The nanobody covered a mostly helical surface on an archaeal protein of the C_GCAxxG_C_C family. On this surface, an arginine-rich helix near the N-terminus lay beside a patch of nonpolar side chains and an acidic stretch of the C-terminal helix. All structures and binding outcomes described here came from computation, and none was measured.

Target sequence: MQGAREDRVKAVKDRATALLAETENCAYSPFVALAEALGLDVGRDGLNAAIGFAGGLSGMGELCGALSAAIAATSAYLSRRSSGSGKFLERHMNVHMATQEVYRRFVAEFGSPYCRVLNPKLDLVSEQQRRKCTHIVRKAVEIALNVIDEAEGRGSA

Starting nanobody: QVQLQESGGGLVQAGGSLRLSCAASGRSISTYTLGWYRQAPGKERELVATIFRRGGALYADSVRGRFTIARDNAKNTVYLQMNSLNPEDTAVYYCNALRKVGSGDPYEDYWGQGTQVTVSS

Residues were numbered sequentially along each chain, without an antibody numbering scheme. In the starting model, target R8 was surrounded by binder T33, Y37, L47, T50, F52 and N96. CDR2 reached target A11, V12, A37, Y77, R80 and E152, while CDR3 met target A4, R5 and D149. Each mutant was built from the best design so far, called the template, and was compared with it.

The replacements A57N and K100T together were expected to reduce affinity greatly. In the template, A57 in CDR2 had only grazed target E36, and K100 in CDR3 had made similarly light contact with target D149. The mutant could not be placed reliably on the target, so its contacts were unknown. Removing a positive charge near an aspartate may have been costly, but the effects of the two replacements could not be separated. Neither was kept.

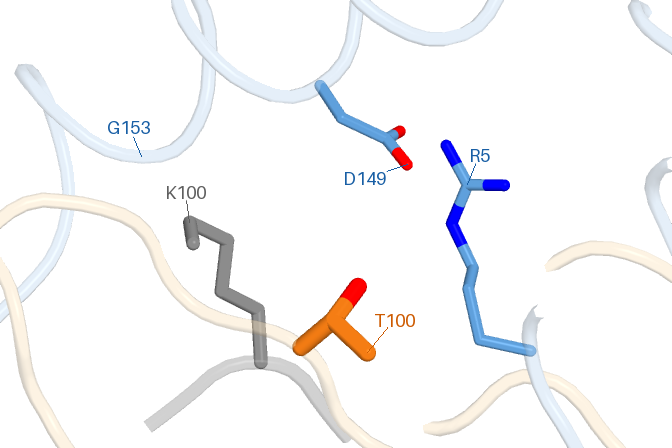
K100T near target R5, D149 and G153, with the mutant laid onto the template's pose, the old side chain in gray, the new one in orange and target residues in blue. The close-ups each come from a single predicted structure, whose polar contacts are dashed; the discussion ignores those that don't recur across predictions.

R54Y, in CDR2, was expected to enhance affinity by a large margin. The arginine had rested against target Y77 and R80, which put two positive charges close together. The tyrosine instead lay among target L38, Y77, L145, I148 and D149, and it formed a hydrogen bond to D149. The gain probably came from relieving the repulsion and fitting an aromatic ring to a nonpolar patch with a polar edge.

Neighboring binder residues also engaged more closely: F52 reached target V12, R53 added a salt bridge to D149, and G56 formed a backbone hydrogen bond with the backbone of A37. Binder Y107 lost its hydrogen bond to target R5. This mutant became the template.

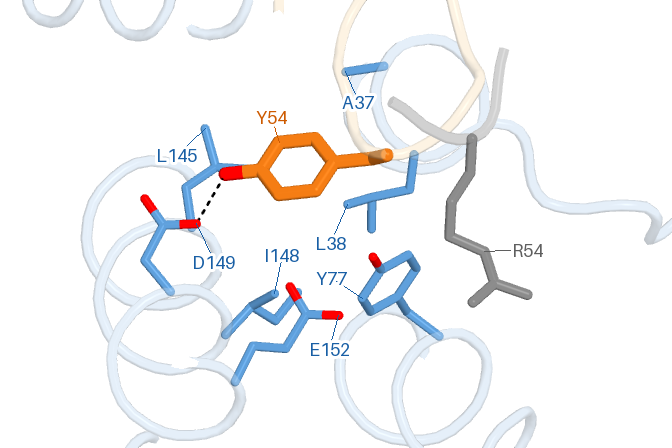
R54Y among target L38, Y77, L145, I148 and D149.

A large reduction in affinity was expected for K100R. The lysine had been at the fringe of the interface, just within reach of target D149, and with arginine no dependable binding pose emerged. Because the positive charge was preserved, the bulkier guanidinium group may have been a poor fit, although so light a contact did not explain so large a loss. K100 was retained.

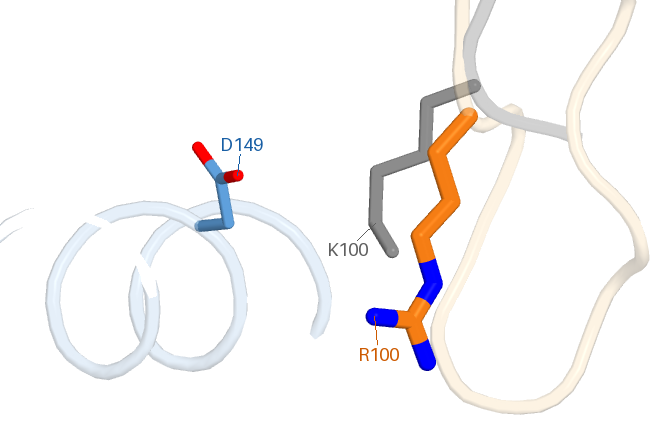
K100R beside target D149.

L34P, in CDR1, was expected to reduce affinity sharply. The backbone of L34 had been hydrogen-bonded to target R8, whereas the proline made only marginal contact with that residue. Binder Y37 also lost its hydrogen bond to R8. In return, binder T33 gained a backbone hydrogen bond to R8, L98 came against R8, and Y107 regained its bond to R5. Proline restricts the backbone and suits β-strands poorly, so it may have distorted the segment that held the arginine. The template was unchanged.

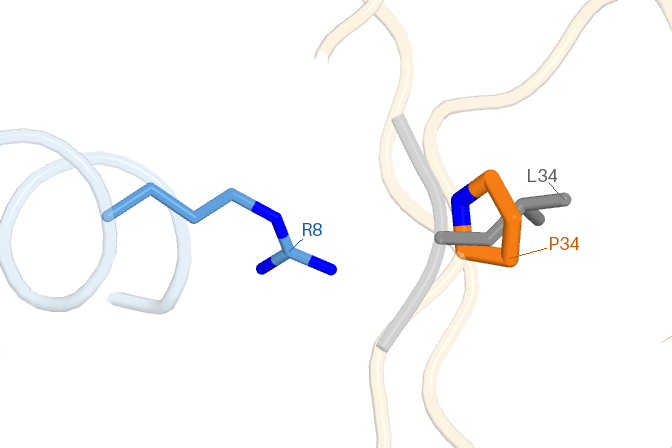
L34P next to target R8.

Combining G56A in CDR2 with N96T in CDR3 was expected to reduce affinity substantially. G56 had made the backbone hydrogen bond to target A37, and N96 had been hydrogen-bonded to target R8. The position of the mutant on the target was uncertain. Alanine may have hindered the close approach or backbone angles that glycine allows, and the shorter, branched threonine may have failed to reach R8. Either could have caused the loss, and both were dropped.

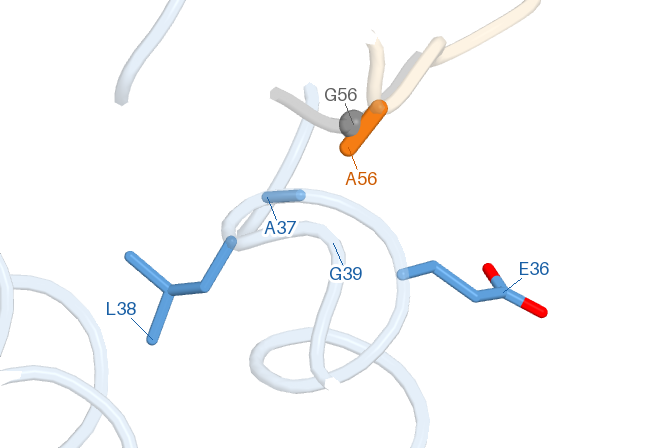
G56A near target E36, A37, L38 and G39, with the mutant laid onto the template's pose.

With Y54W, affinity was expected to be greatly reduced. The tyrosine had fitted against target L38, Y77, L145 and I148 while bonding to D149, and the tryptophan mutant yielded no trustworthy pose. An indole is wider than a phenol and lacks the hydroxyl at its tip. The result suggested that this patch depended on the shape and hydrogen bonding of tyrosine as well as on aromatic character. Y54 stayed.

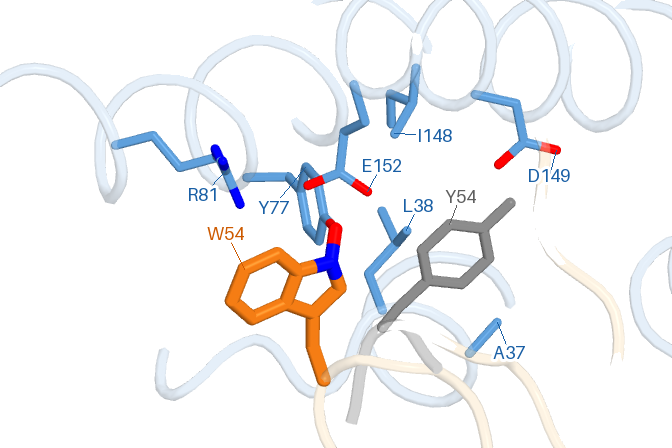
Y54W with target L38, Y77, I148 and D149.

L98T, in CDR3, was expected to reduce affinity. Leucine had covered target A4 and R5, but threonine only brushed A4 and R8. The binder also lost the hydrogen bond from Y37 to target R8, the contact of L58 with A37 and that of D109 with A4. A short polar side chain was probably less able to cover the alanine and the aliphatic stem of R5. The replacement was not carried forward.

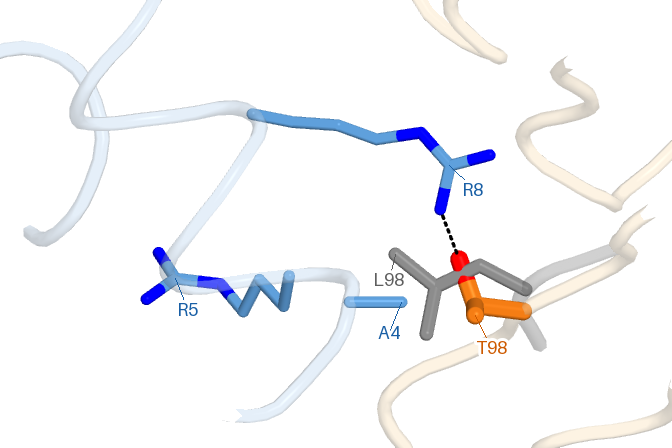
L98T facing target A4, R5 and R8.

N96E was expected to leave affinity about the same. The hydrogen bond from the asparagine to target R8 became a salt bridge with the glutamate. Meanwhile, binder Y107 gained a hydrogen bond to target R5 but lost the one to D149, and binder D109 lost contact with A4. The benefit of the ion pair may have been offset by these shifts or by the cost of removing water from a carboxylate. The template kept N96.

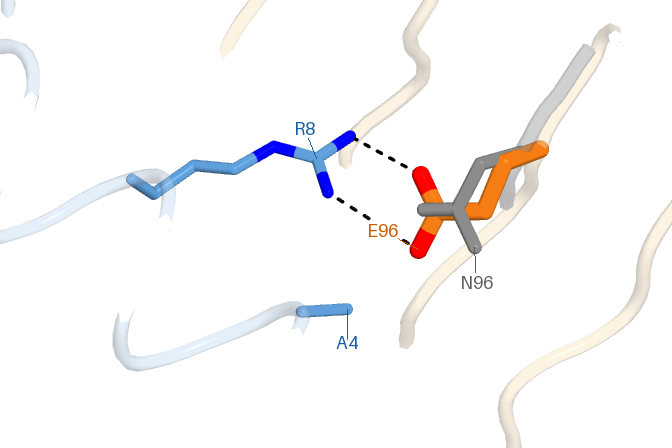
N96E with target A4 and R8.

For G56D together with Y107F, the expected reduction in affinity was large. In the template, G56 had been bonded to the backbone of target A37, while Y107 in CDR3 had lain against R5 and donated a hydrogen bond to D149. The mutant could not be positioned with confidence. Aspartate added bulk and negative charge near target E36, and phenylalanine removed the hydroxyl that had reached D149. Both mutants altered at G56 had fared poorly, but each carried a second replacement, so a need for glycine remained unproven. The pair was discarded.

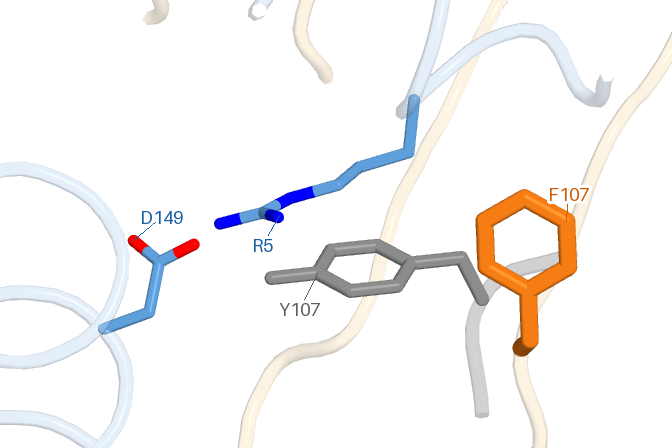
Y107F near target R5 and D149, with the mutant laid onto the template's pose.

D109L, in CDR3, was expected to reduce affinity markedly. The aspartate had touched target A4, and the leucine kept that contact while also reaching M1. However, binder Y37 lost its hydrogen bond to target R8, and Y107 exchanged its bond to D149 for one to R5. The added nonpolar contact at the target's probably mobile N-terminus may have been worth less than a negative charge near the arginine-rich helix. The contacts alone did not account for the size of the loss. D109 was retained.

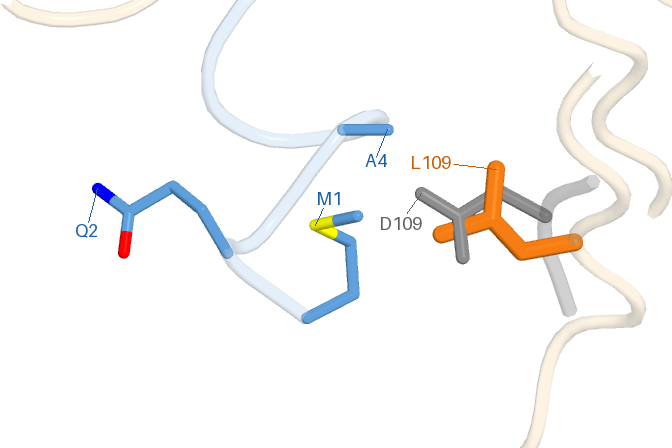
D109L beside target M1, Q2 and A4.

Reduced affinity was expected for L98P. The proline preserved the leucine's contacts with target A4 and R5 and extended them to R8. Binder V101 also reached target D149, and D109 formed a hydrogen bond to the backbone of A4. Against this, binder Y107 lost both its contact with R5 and its bond to D149, and L58 lost contact with A37. Proline may have reshaped CDR3 at the expense of Y107. Leucine, which had now outperformed two shorter residues here, stayed in the template.

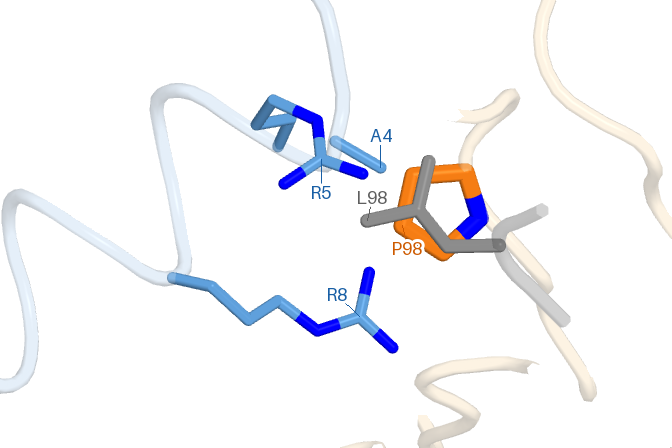
L98P against target A4, R5 and R8.

T50K and L58Y, both in CDR2, were together expected to reduce affinity greatly. T50 had lain against target R8 and formed a hydrogen bond to it, and L58 had contacted A11, V12, E36 and A37. No reliable complex was obtained for the mutant. Lysine would have placed a positive charge beside R8, and tyrosine may have been too large for the space over A11 and V12, but their contributions were not resolved. Neither was adopted.

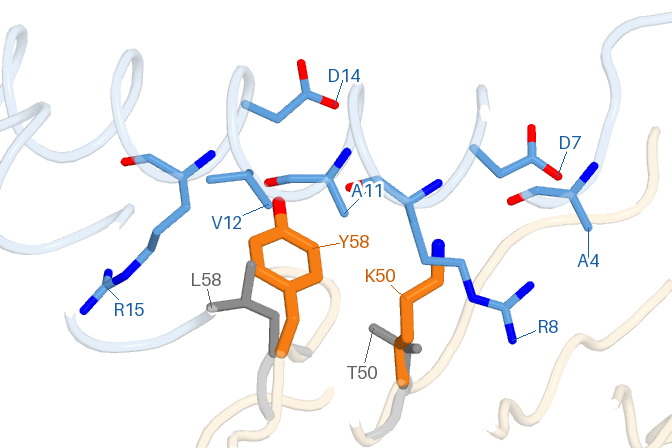
T50K and L58Y near target D7, R8, A11, V12 and R15, with the mutant laid onto the template's pose.

The CDR2 pair A57T and L58V was expected to enhance affinity. T57 kept the backbone hydrogen bond that A57 had made with the backbone of target E36. V58 still covered target A11 and V12 but gave up the leucine's contacts with E36 and A37. Binder R64, in the framework, gained a salt bridge to E36, and Y107 recovered its hydrogen bond to R5. The smaller valine may have left room for the new ion pair, and both β-branched residues may have favored an extended backbone. Neither could be credited alone, and both entered the template.

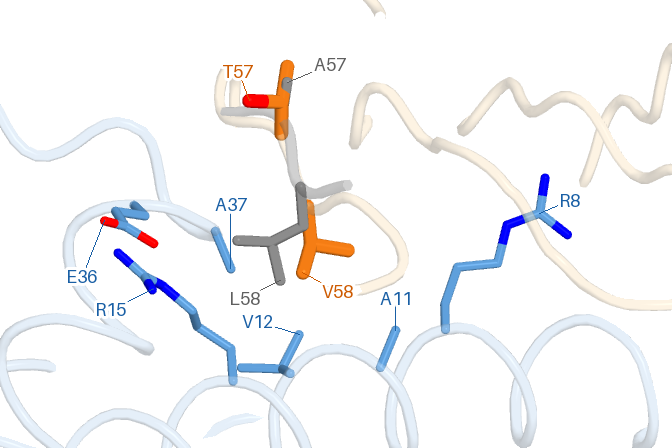
A57T and L58V with target A11, V12, E36 and A37.

R53Q, in CDR2, was expected to cause a large reduction in affinity. The arginine had formed salt bridges with target D149 and E152, and the glutamine mutant had no well-defined pose. Glutamine could not form those ion pairs and apparently offered nothing adequate in their place. The template was left as it was.

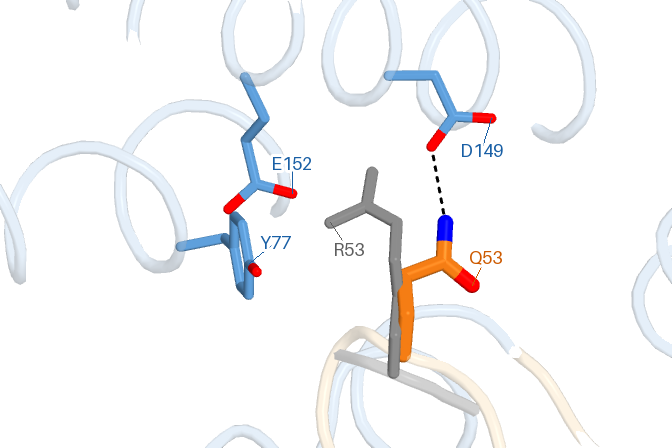
R53Q near target Y77, D149 and E152.

R53H was expected to enhance affinity. The salt bridges from the arginine to target D149 and E152 gave way to a hydrogen bond from the histidine to E152. Loss of the salt bridges was therefore unlikely to be the whole explanation for the glutamine result. The compact, rigid imidazole may have presented its donor to E152 better than a flexible chain did, although the contacts did not show why it surpassed arginine. H53 was carried forward.

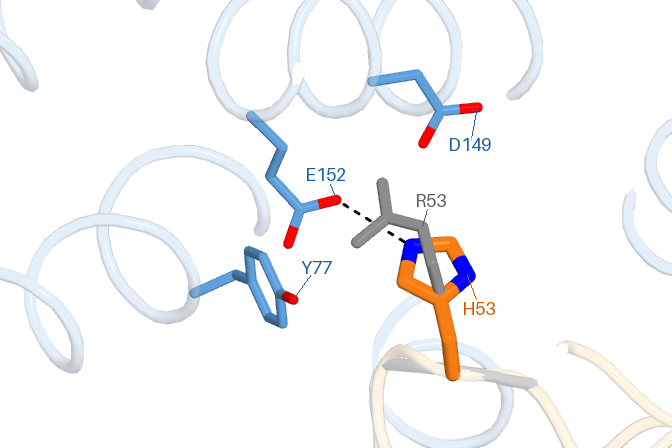
R53H near target Y77, D149 and E152.

Enhanced affinity was expected for T33D, in CDR1. Like the threonine, the aspartate lay against target R8, and it added a hydrogen bond to R8 through its backbone. Binder N96 also gained a backbone hydrogen bond to R8 and K100 settled against D149, while T50 lost its hydrogen bond to R8. A negative charge near the arginine was plausibly favorable, although no salt bridge was seen in the model. This mutant became the template.

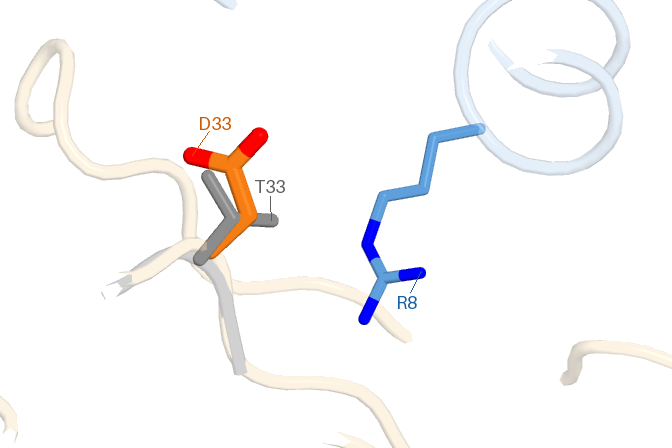
T33D against target R8.

The best design overall carried T33D, R53H, R54Y, A57T and L58V. Its interface was modelled with confidence, and its affinity was expected to be greatly enhanced over that of the starting nanobody.

Final nanobody: QVQLQESGGGLVQAGGSLRLSCAASGRSISTYDLGWYRQAPGKERELVATIFHYGGTVYADSVRGRFTIARDNAKNTVYLQMNSLNPEDTAVYYCNALRKVGSGDPYEDYWGQGTQVTVSS

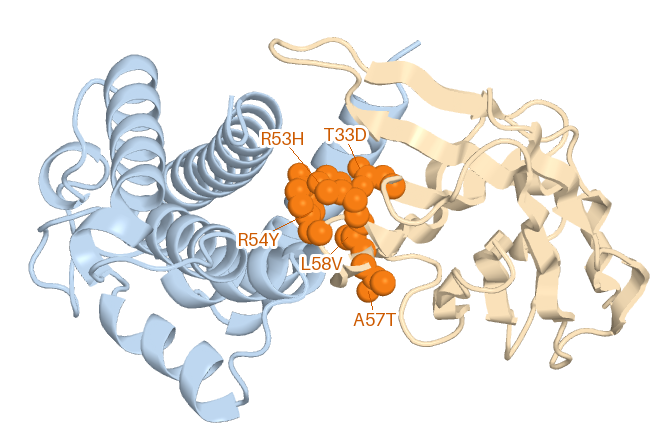
The final complex, with the target in pale blue, the binder in pale orange and the side chains that differ from the start as orange spheres.

Overall, the predictions favored a binder that enclosed target R8 with nonpolar surfaces and hydrogen-bond acceptors. Binder L47, T50, F52 and L98 lined that site, D33 and N96 bonded to the arginine, and Y37 bonded to the adjacent target D7. On the nonpolar patch formed by target L38, Y77, L145 and I148, they favored tyrosine at binder position 54, with histidine at 53 addressing target E152. Binder G56 and T57 paired with the backbone of target A37 and E36, a compact V58 covered A11 and V12, and R64 supplied a positive charge for E36. In CDR3, the preferred residues were leucine at 98, lysine at 100 and aspartate at 109, with Y107 bridging target R5 and D149.

The predictions argued against arginine or tryptophan at binder position 54, glutamine at 53, proline at 34 or 98, threonine at 98, arginine at 100 and leucine at 109. Side chains at 56, lysine at 50, tyrosine at 58 and loss of the hydroxyl at 107 also appeared unfavorable, but these were tested only in pairs. A new salt bridge or a wider contact surface did not by itself improve predicted affinity, and the favored residues appeared to be those that suited the local shape and charge while preserving most neighboring contacts.